# Side-chain replacements in a minibinder against PhoU

The target was the phosphate-specific transport system accessory protein PhoU from Bacillaceae.

Target sequence: MAPRHTLTAELDRLSLDVKNMGRLAYEAVEQCLKAMNHQDVALADSVIARDQDLNQNEALLDERAVNVIATQHPVATDLRKVLACIKVATDLERIGDLAVEVAKSVIQIDGQDLASEGKTLEKMGKDSLDMVVQSLQSFQALDITKALQLEKMDHQLDQQYEQTIHTLMRHSRADQATAPQLLQLAYIARSIERIGDHCTNISEQVLFAVKGERYDLNP

Starting minibinder: MSLDDLLSRILRIMLKLSRLRRRRRRRRRRRFRRSDDFDHDVDPDDDPDDDSSDDDRSDGSDADRDLYRDEDLLHEELEKFMKKFKRRR

In silico complex, binder last:
């Protein structure tokens, strides 16, 4: 029995593709943070090796989305949903890239003590992972309330990032033998903060999709 | 120039990039809300260390150019750091 090629069925497939990419991005972030917290170089290597899965899924989603537009001719709300899926897939792939950057920094640190910065980075990491979850839940449900809550979460993460960089600046005068480690800690903090940025991009796609839905109900 | 000096420059560039990205996000949020409704928007991201003069007078294209330039500068300073670090080993 051939599958139905209705627009509804194709939109459902795109939503499932985004959900699967969301799972892969969540796992990449969770695992890179676990590698950081435990100084686990082997786990960091596996995060880098698995990054191909997200890249491949983004490419396949883009191809499917283009085909949906070309063959189903979605309009108004449905077109906005297809476009939102493409943009969210891009942000999820970039979240995966940032998890790889954290993993690379873990490898460069190579078991050296993170000291007090380790606890701060662990907190930032946990907060960014919560943002990944919240942004994905918001997109899957088209939940404006969840999407708007990400602004507060992003503000808190930005504050933690700035405090971390200022702390590292104070430590940079202590011992030149630690300068390469401080750089890697700064890159970890930056990568985590940028993960949060991409989560806010996802929340903006929720608002884009919903605003078009309300706009179409008031012709 | 010492590794400490290079690190300090890199950290300052990272802070500047973060402030530029926050300004771009705030500008997008203001534009998005204005297109939907008249809204009271009290921005909790007010940062007393932000030295930008007025980010509401442009459409954001100048901020994007500043962001790309500072990203390139960050890359250049990192290369200097890594080159100096490798020579000391």
């Amino acid at each position: 029995m051939a599958p139905r090629h209705t627009l509804t069925a194709e939109l459902d497939r795109l939503s499932l593709d985004v959900k699967n990419m969301g799972r892969l991005a969540y796992e990449a972030v969770e695992q890179c943070l676990k590698a950081m917290n435990h100084q686990d170089v082997a786990l960091a290597d596996s995060v880098i090796a698995r990054d191909q899965d997200l890249n491949q899924n983004e490419a396949l989603l883009d191809e499917r989305a283009v085909n949906v537009i070309a063959t189903q001719h979605p309009v108004a709300t449905d077109l906005r949903k297809v476009l939102a899926c493409i943009k969210v897939a891009t942000d999820l792939e970039r979240i995966g890239d940032l998890a790889v950057e954290v993993a690379k920094s873990v490898i460069q640190i190579d078991g050296q003590d993170l000291a007090s910065e380790g606890k701060t980075l662990e907190k930032m990491g946990k907060d960014s992972l919560d943002m990944v979850v919240q942004s994905l839940q918001s997109f899957q449900a088209l939940d404006i309330t969840k999407a708007l809550q990400l602004e507060k979460m992003d503000h808190q993460l930005d504050q933690q990032y700035e405090q971390t960089i200022h702390t590292l600046m104070r430590h940079s005068r202590a011992d030149q033998a630690t300068a390469p480690q401080l750089l890697q800690l700064a890159y970890i903090a930056r990568s985590i903060e940028r993960i949060g940025d991409h989560c806010t991009n996802i929340s903006e796609q929720v608002l884009f999709a919903v605003k078009g839905e309300r706009y179409d109900l008031n012709p | 120039m010492s590794l400490d000096d290079l690190l300090s420059r890199i950290l300052r560039i990272m802070l500047k990039l973060s402030r530029l990205r926050r300004r771009r996000r705030r500008r997008r949020r203001r534009r998005f809300r204005r297109s939907d409704d008249f809204d009271h928007d009290v921005d909790p991201d007010d940062d007393p260390d932000d030295d930008s003069s007025d980010d509401d007078r442009s459409d954001g294209s100048d901020a994007d150019r500043d962001l790309y330039r500072d990203e390139d500068l960050l890359h250049e300073e990192l290369e200097k750091f890594m080159k100096k670090f490798k020579r000391r080993r």

The site was helical. Binder helix 1 ran from a hydrophobic patch around target I165, M169 and L183 to an acidic stretch around D154, D158 and D197, while helix 2 covered P180 and L183. Below, positions up to 89 belong to the binder and higher numbers to the target. All structures and binding effects were computed, not measured.

## Trial 1: L15→S and F32→D

L15 lay against target E162, I165 and H166, and F32 made a backbone hydrogen bond to K211. The replacements were predicted to weaken binding. S15 retained only a hydrogen bond to E162, and D32 sat near E204, where charge repulsion may have contributed.

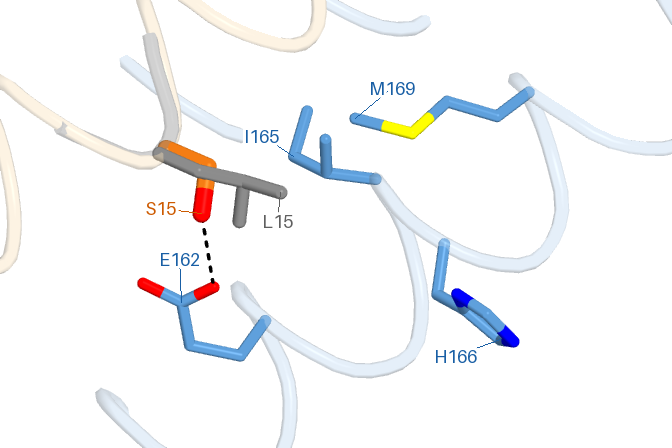
L15→S beside E162, I165, H166 and M169, with the old side chain gray, the new one orange and target residues blue. These views use one predicted model apiece and draw its polar contacts as dashes; a bond that most other predictions lack is treated as absent in the text.

## Trial 2: S8→L and D37→N

S8 hydrogen-bonded to target S172; loop residue D37 had no lasting contact. The variant was modelled as binding more strongly and became the working design. L8 rested against M169, S172 and R173, while N37 stayed free, so extended packing at position 8 was the likelier cause.

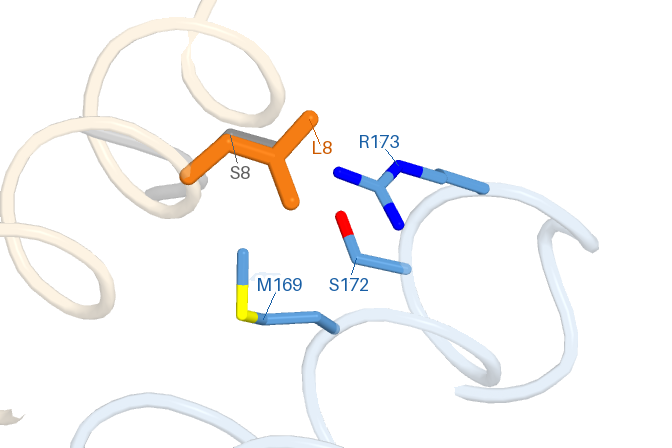
S8→L beside target M169, S172 and R173.

## Trial 3: I10→Y, M14→V, S18→N and R29→T

I10 touched target L183, M14 touched A186 and R190, S18 met Y161, and R29 paired with E151. The prediction was a large loss of affinity. The binder shifted, Y10 reached Y187, V14 traded A186 for I165, and F81 left its patch. New hydrogen bonds from N18 and T29 apparently could not offset the disturbed packing.

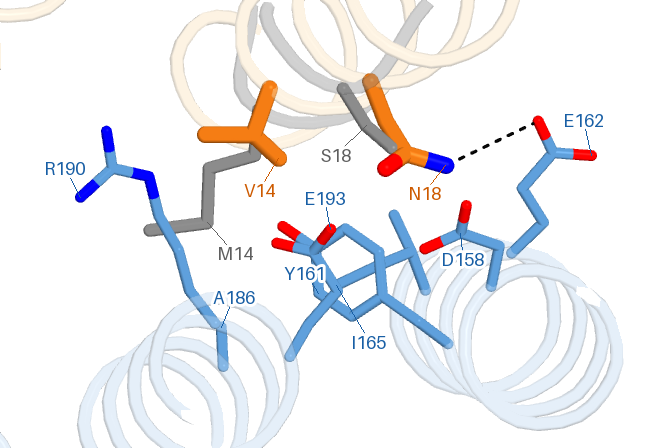
M14→V and S18→N among target Y161, E162, I165, A186 and R190.

## Trial 4: M14→V, L17→Y, F32→Y and L78→P

M14 contacted target A186 and R190, L17 grazed R190, F32 met L207 and K211, and L78 met L183. Together, the replacements made computed binding far worse. No reliable pose remained. Proline may have disrupted helix 2, although M14→V had also featured in the preceding loss.

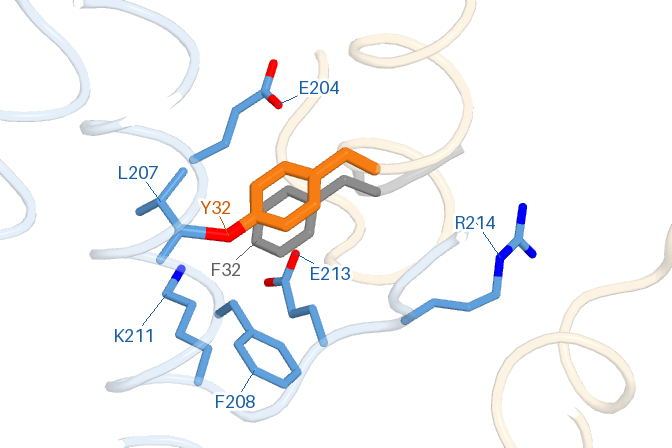
F32→Y with target E204, L207, F208 and K211.

## Trial 5: S18→I, R21→I, D41→R and P44→Y

S18 touched target Y161, and R21 lay near R190 and R194. In the loop, D41 was free and P44 met E151, K152 and H155. Binding was expected to weaken. I18 lay among acidic D158, E162 and E193, I21 only grazed D197, and Y44 lost the proline's contacts. Hydrocarbon probably suited this charged region poorly, though the loop changes could also have mattered.

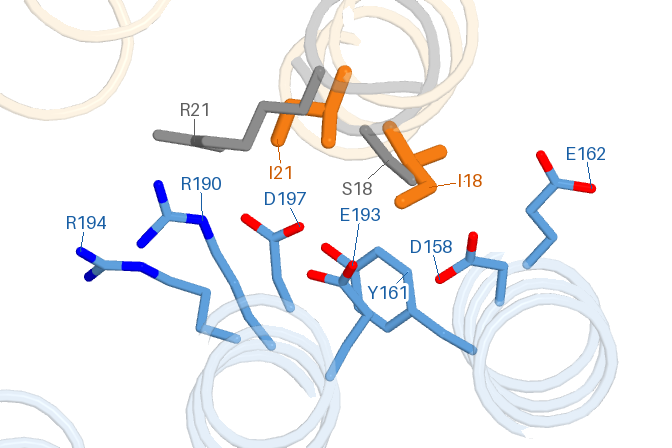
S18→I and R21→I among target D158, Y161, E162, E193 and D197.

## Trial 6: L11→H, R25→Q, S35→M and D41→E

L11 nestled against target I165, L168 and M169, and R25 formed salt bridges with D154, D158 and D197. S35 hydrogen-bonded to K211; D41 had no partner. Modelled binding fell far below that of the working design, and the binder could not be placed reliably. A polar histidine in the hydrophobic patch was a plausible cause, but was not tested alone.

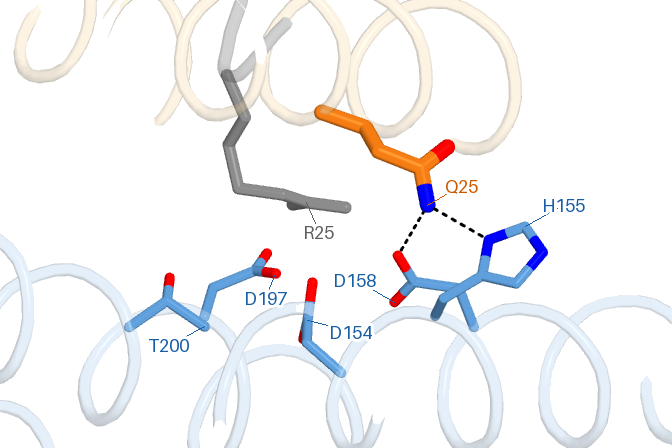
R25→Q with target D154, D158 and D197.

## Trial 7: S35→D and F38→L

S35 hydrogen-bonded to target K211, and F38 brushed R214. The pair was predicted to be roughly affinity-neutral and was not kept. Both new residues made only marginal contacts, suggesting that the serine's bond mattered little.

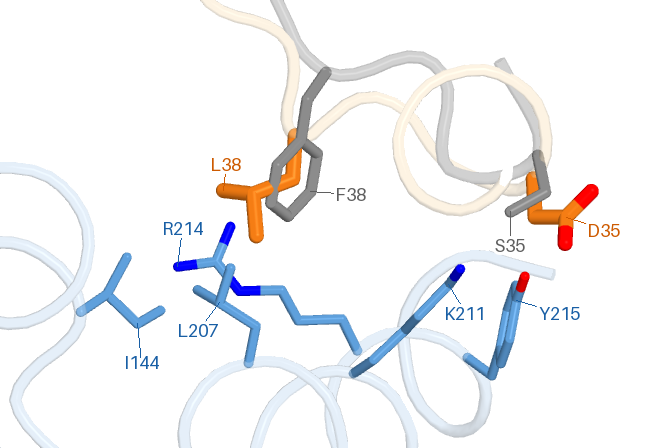
S35→D and F38→L near target L207, K211 and R214.

## Trial 8: R22→A and F32→W

R22 paired with target E162, and F32 lay on L207 and K211. These replacements left computed binding about level and were set aside. A22 lost the salt bridge, while W32 added E213 and Y215. The effects may have cancelled, or both been small.

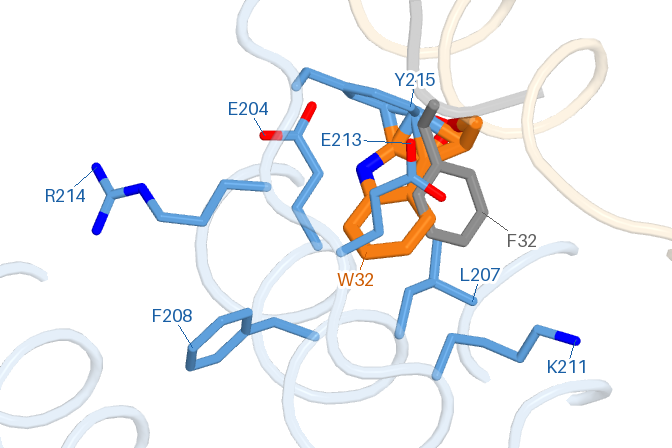
F32→W beside target L207, K211, E213 and Y215.

## Trial 9: L8→F and F81→L

L8 touched target M169, S172 and R173; F81 covered A179, P180 and L183. Little change in binding was expected, and the working design stood. F8 retained M169 and R173. L81 lost contact, but binder M82 reached L183 and Y187, perhaps compensating.

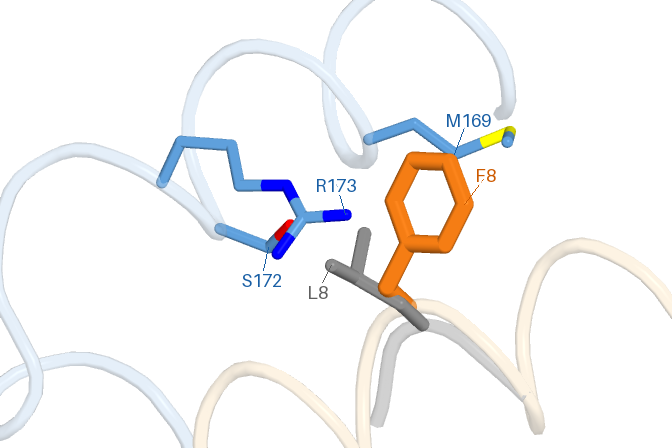
L8→F beside target M169, S172 and R173.

## Trial 10: L7→F, L8→Q, R12→A and L78→M

L7 met target A179, L182 and L183, L8 and R12 shared M169, and L78 touched L183. The variant was modelled as binding about as strongly as the working design, which was retained. F7 added S172, Q8 hydrogen-bonded to the M169 backbone, and M78 added Y187. A12 gave up packing but removed a positive charge near R173, so gains may have balanced losses.

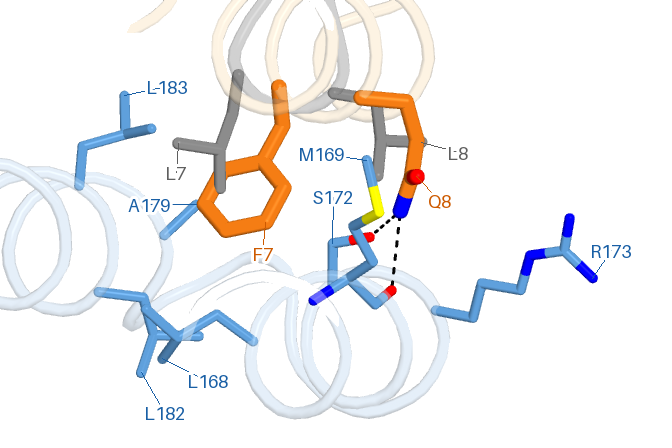
L7→F and L8→Q among target M169, S172, A179, L182 and L183.

## Trial 11: R28→H and F81→Y

R28 formed a salt bridge with target E204, and F81 covered A179, P180 and L183. The prediction classed the pair as affinity-reducing. H28 touched E204 without the bridge, and Y81 hydrogen-bonded to the A179 backbone but left P180. Either loss could have been responsible.

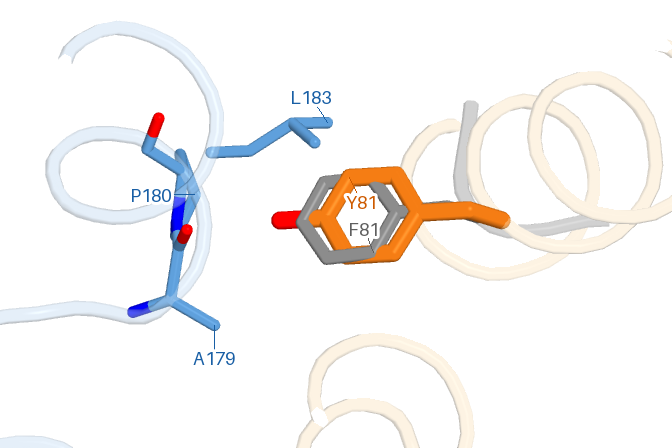
F81→Y beside target A179, P180 and L183.

## Trial 12: F38→Y and F81→M

F38 grazed target R214, while F81 lay on A179, P180 and L183. The replacements left predicted binding much the same and were not adopted. Neither new residue held a contact, but binder L3 reached A179 and P180, possibly standing in for F81.

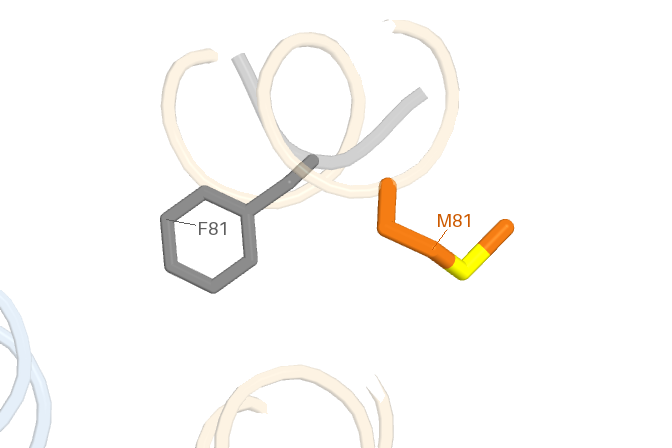
F81→M, with the old binder laid onto the new pose and no target residue close enough to draw.

## Trial 13: L15→S and F85→L

L15 contacted target E162, I165, H166 and M169; F85 touched P180. Binding was expected to stay about the same, so the working design remained. S15 again hydrogen-bonded to E162, and L85 kept P180. This tolerance pointed toward F32→D as the liability in trial 1, although the backgrounds differed.

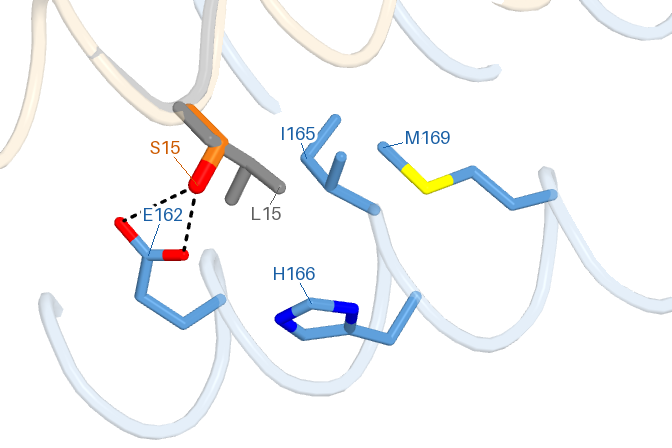
L15→S beside target E162, I165, H166 and M169.

## Trial 14: L8→Q and L15→Y

L8 lay against target M169, S172 and R173, and L15 against E162, I165, H166 and M169. In the model, the variant bound less strongly than the working design. The pose shifted, Q8 made hydrogen bonds, and Y15 lost I165 and M169. Since Q8 had been tolerated in trial 10, the bulky tyrosine was the likelier cause.

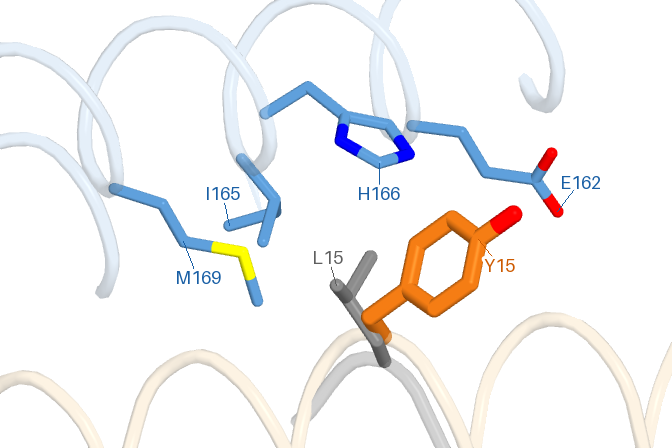
L15→Y beside target E162, I165, H166 and M169.

## Trial 15: D4→S, D36→L, L78→E and M82→E

D4 sat near target D175, D36 contacted K211 and Y215, L78 touched L183, and M82 had no steady partner. The set was predicted to enhance affinity, and all four entered the working design. S4 hydrogen-bonded to the S172 backbone, L36 lay on L207 and K211, and E78 hydrogen-bonded to Y187; E82 stayed free. Binder F38 also gained I144 and L148. Relieved repulsion, new hydrogen bonds and added packing could each have helped.

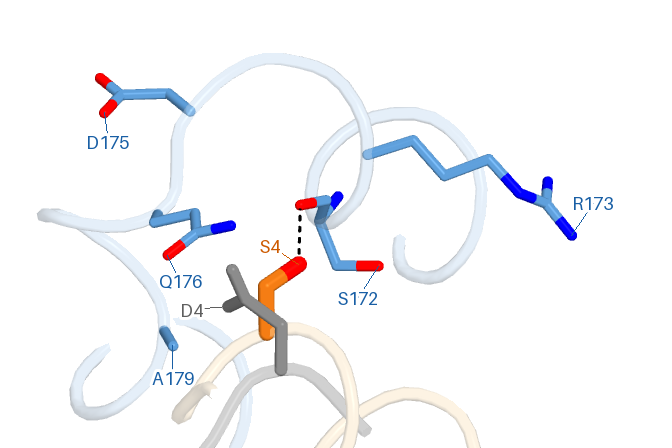
D4→S near target S172, D175 and Q176.

## Trial 16: L3→M, R25→H, D43→E and F81→M

R25 bridged target D154, D158 and D197, and D43 lay near E151. L3 brushed A179 and P180, which F81 covered along with L183. The combination worsened computed binding. M3 touched P180, M81 kept the patch, and E43 was free. H25 exchanged the salt bridges for a hydrogen bond to T200 and may have fitted poorly, but its effect was not isolated.

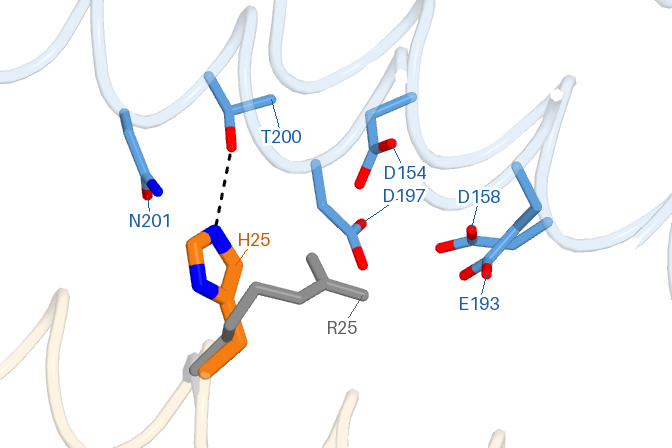
R25→H among target D154, D158, D197 and T200.

## Trial 17: R25→M and D41→F

R25 paired with the same target aspartates, and D41 had no lasting contact. Binding was predicted to change little, and neither replacement was kept. M25 lost the bridges but still lay against D197, while F41 took over L148 from binder F38. The bridges therefore seemed dispensable, at least in this combination.

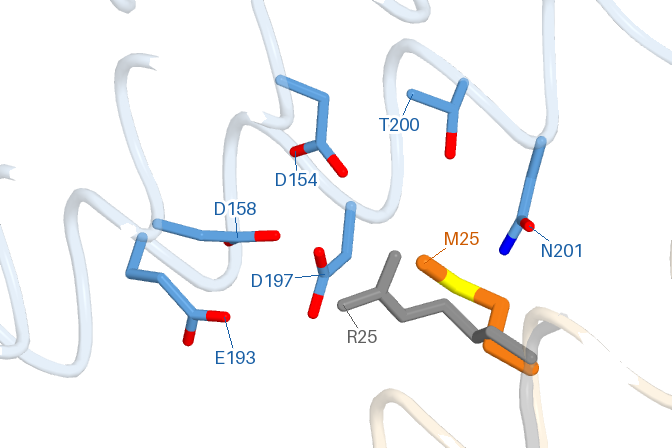
R25→M among target D154, D158 and D197.

## The final design and what PhoU favors

The best design came from trial 15 and carried D4→S, S8→L, D36→L, D37→N, L78→E and M82→E. It was predicted to bind better than the start, with a confidently modelled interface.

Final sequence: MSLSDLLLRILRIMLKLSRLRRRRRRRRRRRFRRSLNFDHDVDPDDDPDDDSSDDDRSDGSDADRDLYRDEDLLHEEEEKFEKKFKRRR

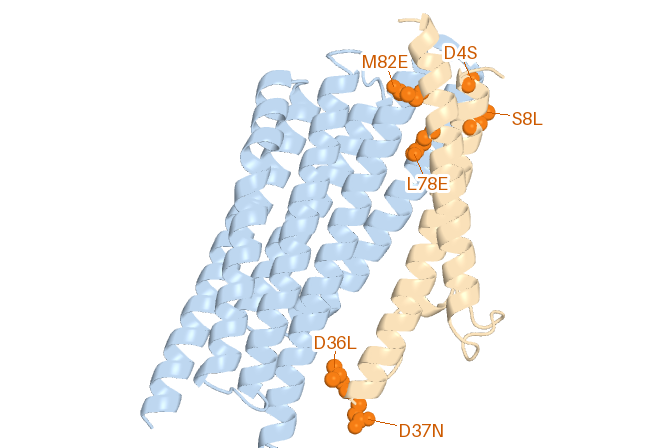
The final complex, with the target pale blue, the binder pale orange and side chains that differ from the start as orange spheres.

The predictions favored a hydrophobic face at binder positions 7, 8, 10, 11 and 14, covering the target from I165 to Y187, with F81 and F85 over P180. Small S18 faced Y161, and arginines lined the acidic stretch, although those at 22 and 25 could be replaced in some combinations. The improved designs added leucine at 8 and, as a group, neutral serine at 4, leucine at 36 and a hydrogen-bonding glutamate at 78.

Because replacements came in groups, the cautions remain inferences. The predictions argued against acidic side chains near target D175 or E204, and against binder histidine at 11, valine at 14, tyrosine at 15, isoleucines at 18 and 21, and proline within helix 2.